# Changing a minibinder against a BON domain-containing protein

The target is a BON domain-containing protein from Neomegalonema.

Target sequence: MPLLSKPRLVSPALLAAALALSGCAATPGPASSGYTPLRAMGSAADDTGIRIGVESRLVSLGTFSSVTVRVFRGRVLLVGRVPDAETRALAMRAALSATGVREVLNELIVGPPVGTLANIEDLRISTQVRAGLLANANINQGNYDVTTSDGVVHLLGVTPSEVELRLAAESASRVLGVRNVQIHVLSATDPRAGF

Starting binder: MSDHDFIEITIRDDRGNTYTFWIFRNPNPDDPPGRQFVFLLRNGEVLSGSSVRSDDDLRDFFRRYGVDDIFDRFKRELDRRLR

Computed backbone of the complex, before any changes:
């Protein structure tokens, strides 16, 4: 348990540097911390390894084909449809047991699978949301993973500022067919973001 | 974007909670007129946003997040901003 008791984040030198960068990061620029993808900064989690570990556990449960797994700095998002509440709970437990998982965001819906046209529409929505994020010079699209299920866009990530998050939310809202946007994005200053 | 394309409304309750709403009006010109996209932030944390086309849709959104008690205050402020 000693890993949980050592928040090294309160160093006066680090706090002073963070405050100075925070002021500079509000200014647009190619090398600013607001521009750099937050997934890759600091002690970035092994998100690919975590995703594979969660997915392999879902295969063992027979639920992999119905569940989309996204990982951002050890925060695991589960999206899709499962047949019953017991399966939803088993998927949650499987994800929590994977090495390196910091948190599980269980957005699984209990219900029958959707048809091919609905899946194609969700793919179109995700593609257009990602394109909108990429096209906005004030958004670092690498800060946000996009997944769409049933016309609900899920944004997973970490943001350097509320202003950037608002622009990302606006971009998602502009895409035709989006019914709802669920935000799983933490501020870079949130202790849960793991910086 | 213009003041009417994006509206931010903040309401404090008596329990110390701060609710902020981001309202994006007609975010896609191919949408039916009157569609808004409303996001709720609670104490600085963004929770969700929903497509809204009527006051009934908006009240349903408020009920989903347990904030129906501030709906009338929100609506008065929104109407003021749209004047």
């Amino acid at each position: 348990m000693p890993l949980l008791s050592k928040p090294r984040l309160v160093s006066p030198a680090l706090l002073a540097a963070a405050l100075a960068l925070s002021g500079c990061a509000a200014t647009p620029g190619p090398a600013s911390s607001g521009y750099t993808p937050l997934r890759a900064m600091g002690s970035a989690a092994d998100d690919t390894g975590i995703r594979i570990g969660v997915e392999s556990r879902l295969v063992s449960l027979g639920t992999f084909s119905s569940v989309t797994v996204r990982v951002f700095r050890g925060r695991v998002l589960l999206v899709g449809r499962v047949p019953d509440a017991e399966t939803r709970a088993l998927a949650m437990r499987a994800a929590l047991s994977a090495t390196g998982v910091r948190e599980v965001l269980n957005e699984l819906i209990v219900g029958p699978p959707v048809g091919t046209l609905a899946n194609i529409e969700d793919l179109r929505i995700s593609t257009q949301v990602r394109a909108g994020l990429l096209a906005n010079a004030n958004i670092n699209q690498g800060n946000y993973d996009v997944t769409t299920s049933d016309g609900v866009v899920h944004l997973l990530g970490v943001t350097p500022s509320e202003v950037e998050l608002r622009l990302a939310a606006e971009s998602a809202s502009r895409v035709l067919g989006v019914r709802n946007v669920q935000i799983h994005v933490l501020s870079a200053t949130d202790p849960r973001a793991g910086f | 974007m213009s003041d009417h394309d994006f509206i931010e409304i903040t309401i404090r309750d008596d329990r110390g909670n701060t609710y902020t709403f981001w309202i994006f009006r007609n975010p896609n010109p191919d949408d039916p007129p009157g569609r808004q996209f409303v996001f709720l932030l609670r104490n600085g944390e963004v929770l969700s946003g929903s497509s809204v086309r009527s006051d009934d849709d908006l009240r349903d959104f408020f009920r989903r997040y347990g904030v129906d008690d501030i709906f009338d205050r929100f609506k008065r402020e929104l109407d003021r901003r749209l004047r």

All structures and binding changes described here are computed predictions rather than laboratory observations.

## Candidate 1: E8→D, F37→L, S48→H

In the starting binder, our first reference, E8 sat near the target's similarly charged E162. Binder F37 lay against target S173, V178, N180 and V181, and binder S48 against target Q182. The variant was predicted to lose much of its affinity. It could not be placed reliably on the target, and no single change could be blamed.

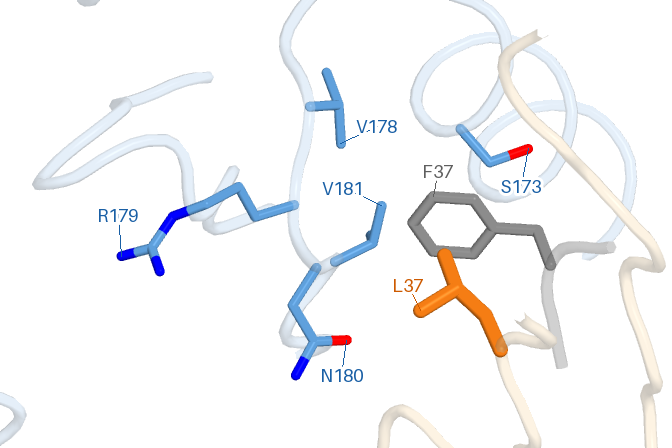
F37→L beside target S173 and V178 through V181, with the old side chain gray, the new one orange and target residues blue. These views use one predicted model apiece and draw its polar contacts as dashes; some don't hold up in repeat predictions, and the text doesn't count them.

## Candidate 2: E8→D, N28→I, F39→M

Besides shortening E8, this candidate replaced binder N28, which hydrogen-bonded to the target's R174 backbone, and F39, which touched target A169, V181 and I183. Predicted binding was far weaker, again without a trustworthy bound structure. Both candidates so far shared E8→D, but both also removed a central aromatic ring, leaving the cause open.

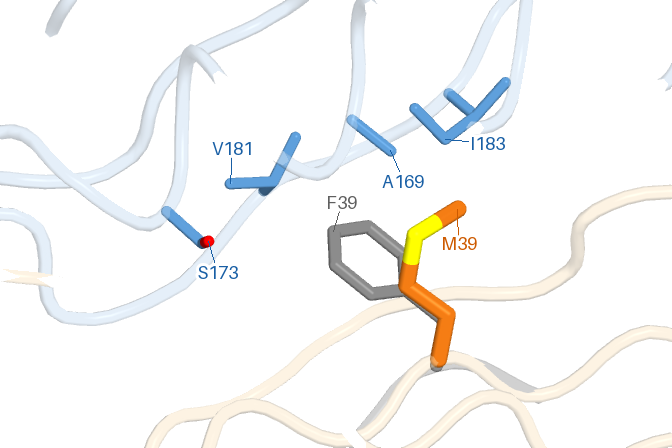
F39→M, laid onto the earlier design's pose, with target A169, S173, V181 and I183.

## Candidate 3: V46→I

V46, on the binder's fourth strand, rested against target L165 and I183. All told, the isoleucine variant bound far more weakly in the model. I46 kept both partners, while binder W22 lost target A169 and binder F37 gained target R179. The extra carbon may have crowded a tight spot and shifted the binder's seating.

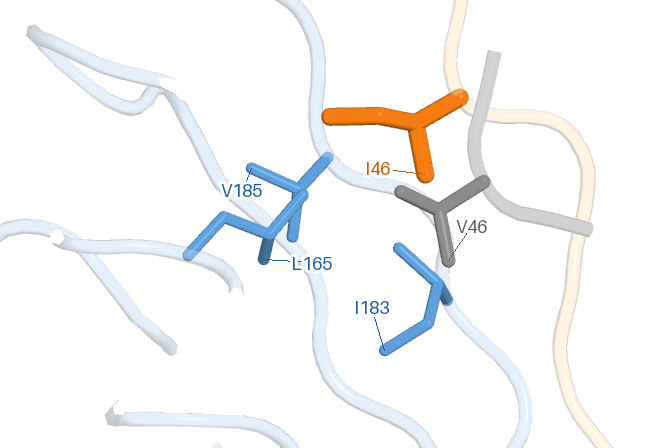
V46→I with target L165, I183 and V185.

## Candidate 4: F37→V

This change shrank the third-strand residue that spanned target S173, V178, N180 and V181. For predicted binding, it was detrimental. V37 reached only S173, and a short, branched side chain probably filled the space between the target's helix and strand poorly.

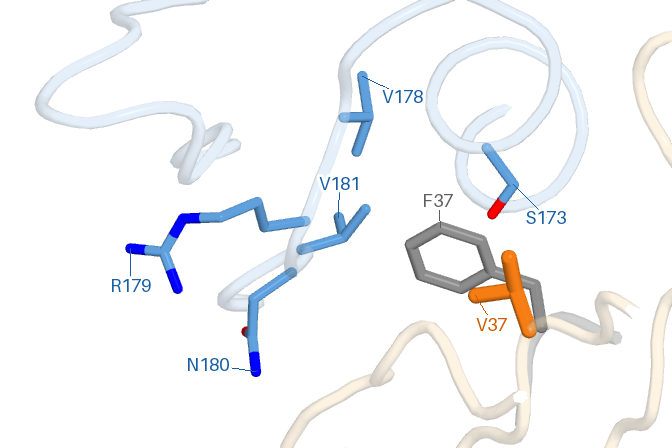
F37→V with target S173 and V178 through V181.

## Candidate 5: P27→L

Binder P27, in a loop, only grazed target R174. The computed result was a gain over the reference. L27 settled against target S173 and R174 and made a backbone hydrogen bond to R174, although binder W22 lost target A169. Leucine offers more nonpolar reach, a freer backbone and the amide hydrogen that proline lacks, any of which may have helped. This became the reference.

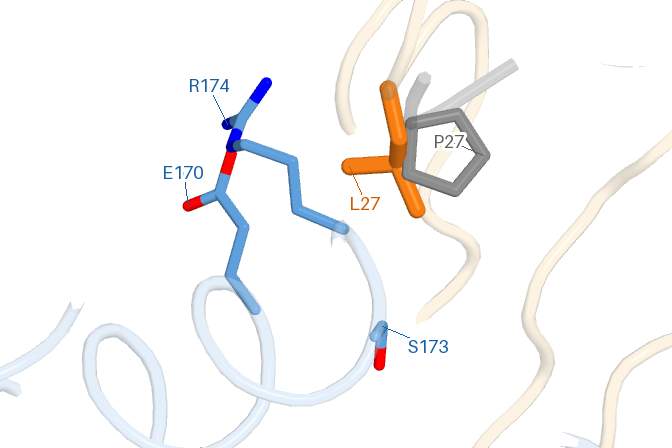
P27→L with target E170, S173 and R174.

## Candidate 6: L47→M

Binder L47 paired with target I183 through a hydrogen bond between their backbones. With methionine swapped in, the design was expected to bind about like the reference. The bond survived, presumably because it did not involve the side chain. The change was not kept.

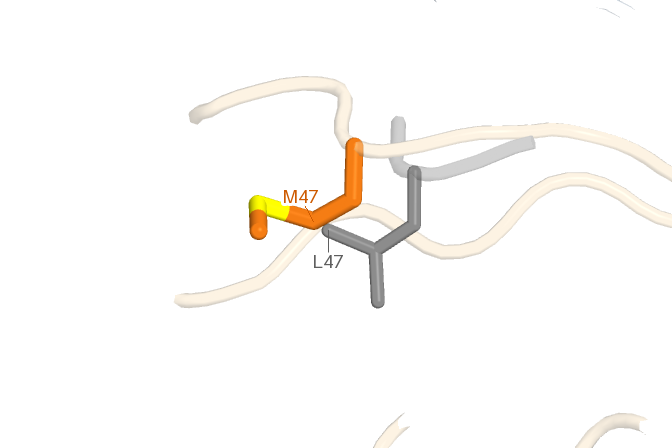
Close-up of binder L47→M.

## Candidate 7: V46→A

This time the valine touching target L165 and I183 was made smaller. The variant was predicted to gain affinity. A46 touched only I183, and binder W22 regained target A169. Together with candidate 3, this suggested that room here was limited and that less bulk let the neighbors sit better. V46→A joined P27→L in the reference.

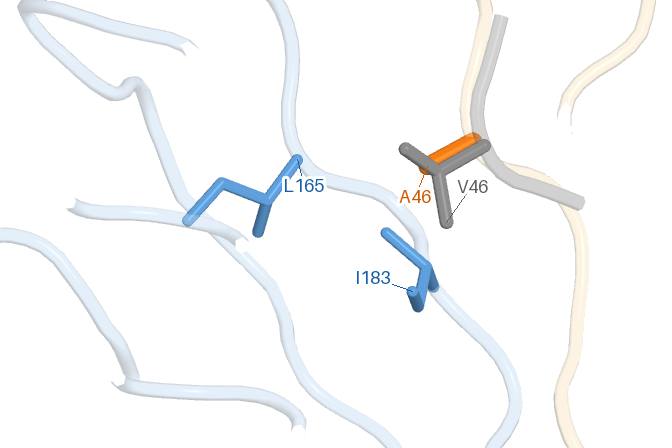
V46→A with target L165 and I183.

## Candidate 8: N28→H, D30→L, R35→K

In the binder's loop, N28 hydrogen-bonded to the target's R174 backbone, D30 had no lasting contact in the current reference, and R35 brushed target S173 and V178. Modelled binding after these changes was stronger. H28 and L30 both leaned on target L176, while K35 only skimmed S173. Covering that leucine plausibly outweighed the lost hydrogen bond, though no change was tested alone. All three entered the reference.

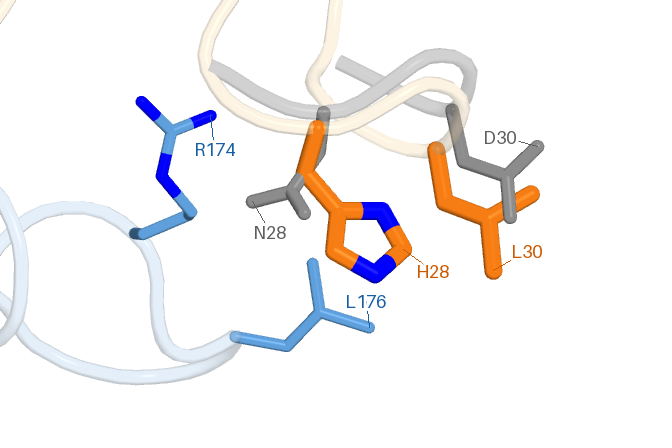
N28→H and D30→L with target R174 and L176.

## Candidate 9: L27→F, E45→Q, L47→D

Binder L27 engaged target S173 and R174, E45 formed a salt bridge with target R192, and L47 paired with the target's I183 backbone. Overall, the variant was predicted to bind far more weakly.

F27 kept only S173, Q45 made a hydrogen bond in place of the salt bridge, and D47 retained the backbone pairing. Binder S48 also lost the hydrogen bonds it made in the reference to target N180, V181 and Q182. The loosened loop could have contributed, as could aspartate's poor fit to strands, but their effects could not be separated.

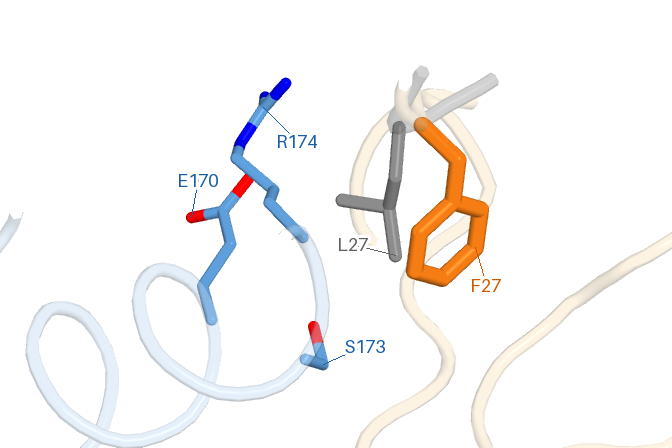
L27→F with target E170, S173 and R174.

## Candidate 10: F37→M, S50→Q, R76→A

Binder F37 still bridged the target's helix and strand, S50 lightly touched target R179 and N180, and R76, in a binder helix, had no regular target partner. For computed binding, the combination was roughly neutral, and it was not kept.

M37 touched only S173, Q50 hydrogen-bonded to N180 and the R179 backbone, and binder S48 lost its hydrogen bonds. Valine had given up the same contacts at position 37 and fared worse, so those contacts were not the whole explanation. Perhaps the longer, flexible methionine fitted better, or the other changes compensated.

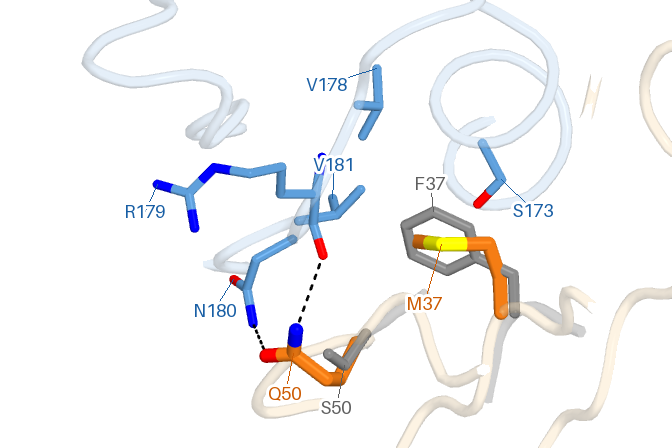
F37→M and S50→Q with target S173 and V178 through V181.

## Candidate 11: G34→D

G34 sat in a binder loop without persistent target contact. The predicted result was approximate parity with the reference, which stayed in place. D34 found no partner either, and binder F24's loss of contact with target A169 had no evident cost.

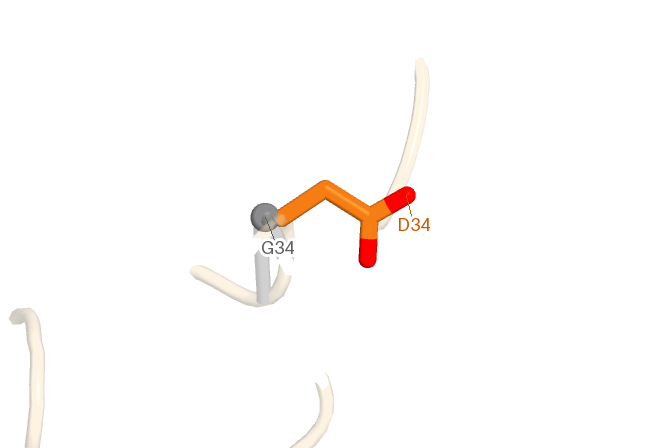
Close-up of binder G34→D.

## Candidate 12: S50→Q

Here binder S50, at the fringe of target R179 and N180, was changed alone. With glutamine, the design ended up binding much like the reference in the model, and the change was not kept. Q50 again hydrogen-bonded to both residues, but these bonds may simply have replaced ones made with water. That made it a less likely source of compensation in candidate 10.

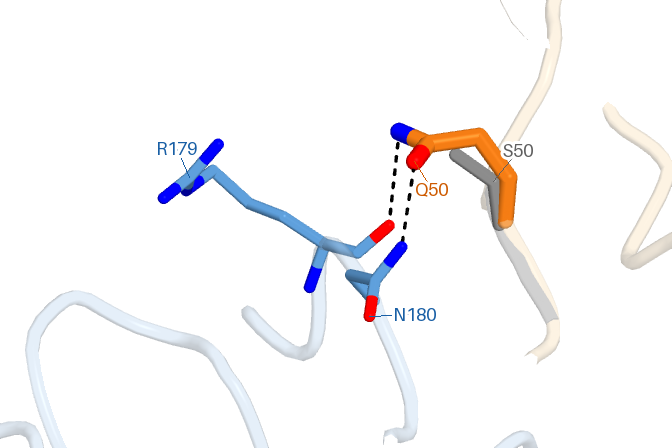
S50→Q with target R179 and N180.

## Candidate 13: E45→D, L47→F, S51→V

Binder E45 held the salt bridge to target R192, while L47 and S51 paired with the backbones of target I183 and R179. The variant was expected to lose a great deal of affinity. The shorter D45 no longer reached R192, whereas F47 and V51 preserved their predecessors' contacts. The missing salt bridge was the visible difference, but added bulk along the strand could also have been responsible.

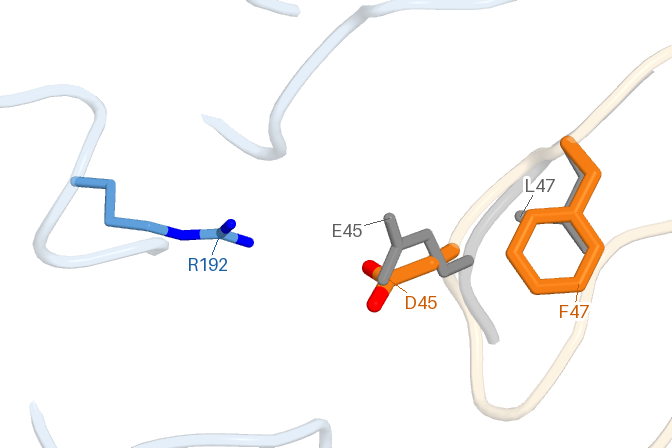
L47→F and E45→D with target R192.

## Candidate 14: E45→R, S48→A, D68→E

These changes reversed the binder's charge facing target R192, removed the S48 hydroxyl near its hydrogen-bond partners, target N180, V181 and Q182, and lengthened D68, which did not engage the target. Predicted binding was about the same, so the reference stood.

R45 sat near the equally positive R192, A48 rested against Q182, and binder Y65 gained a hydrogen bond to Q182. Unless that bond compensated, neither the salt bridge nor the serine's bonds mattered much, which cast doubt on the salt bridge as the explanation for candidate 13.

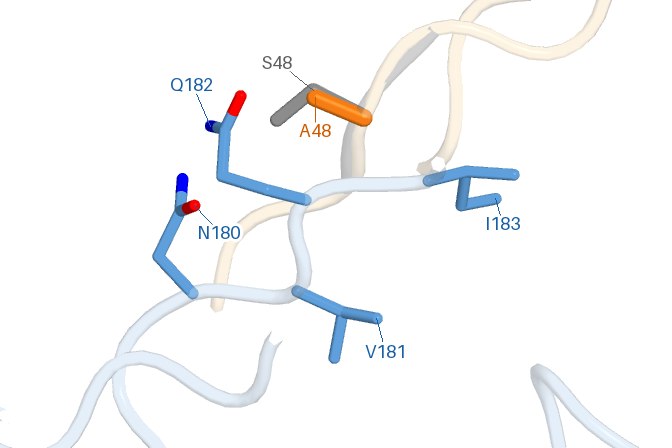
S48→A with target N180 through I183.

## Candidate 15: I23→V, S54→T, D68→E

None of these binder residues, I23 on the second strand and the others in loops, consistently touched the target. All told, the variant bound about as well as the reference in the model and was not kept. The replacements also stayed clear of the target, and binder F24 again lost target A169 without apparent harm.

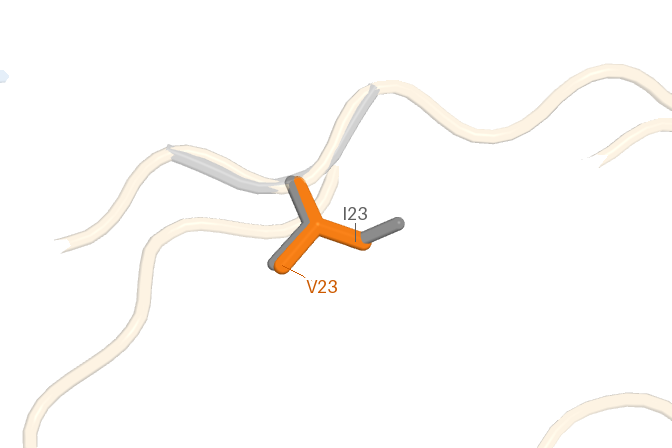
Close-up of binder I23→V.

## The resulting design

Candidate 8 was the best overall, carrying P27→L, N28→H, D30→L, R35→K and V46→A. It was predicted to bind far better than the starting binder, with a confidently modelled interface.

Final binder: MSDHDFIEITIRDDRGNTYTFWIFRNLHPLDPPGKQFVFLLRNGEALSGSSVRSDDDLRDFFRRYGVDDIFDRFKRELDRRLR

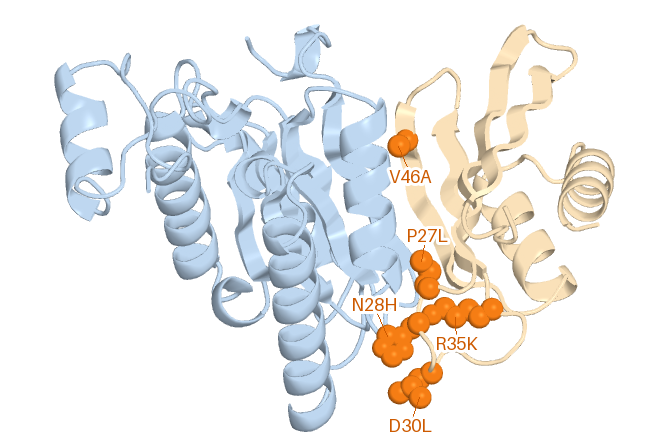
The final complex, with the target pale blue, the binder pale orange and side chains that differ from the start as orange spheres.

## What this target wants from a binder

The predictions favored a binder strand running along target R179 through I183, held by backbone hydrogen bonds from positions 47, 49 and 51. Beside it, binder F6, W22, F24, F37 and F39 covered the target's E162 to S173 helix and the adjoining strand. The first three were never varied and F39 was never changed alone, so the case for aromatics there rested on structure. Position 37 favored phenylalanine over valine, with methionine apparently tolerated.

The clearest predicted gains came from a small side chain at binder position 46, facing target I183, and a loop that hugged the end of the target's helix. That loop favored leucine at 27 against S173 and R174, and, as a group with K35, histidine at 28 and leucine at 30 against L176.

The predictions argued against extra bulk at 46 and a short, branched residue at 37. Aspartate at 8 and aspartate or phenylalanine at 47 deserved caution, though they appeared only in combinations. Extra hydrogen bonds from position 50 and changes away from the interface brought no predicted benefit.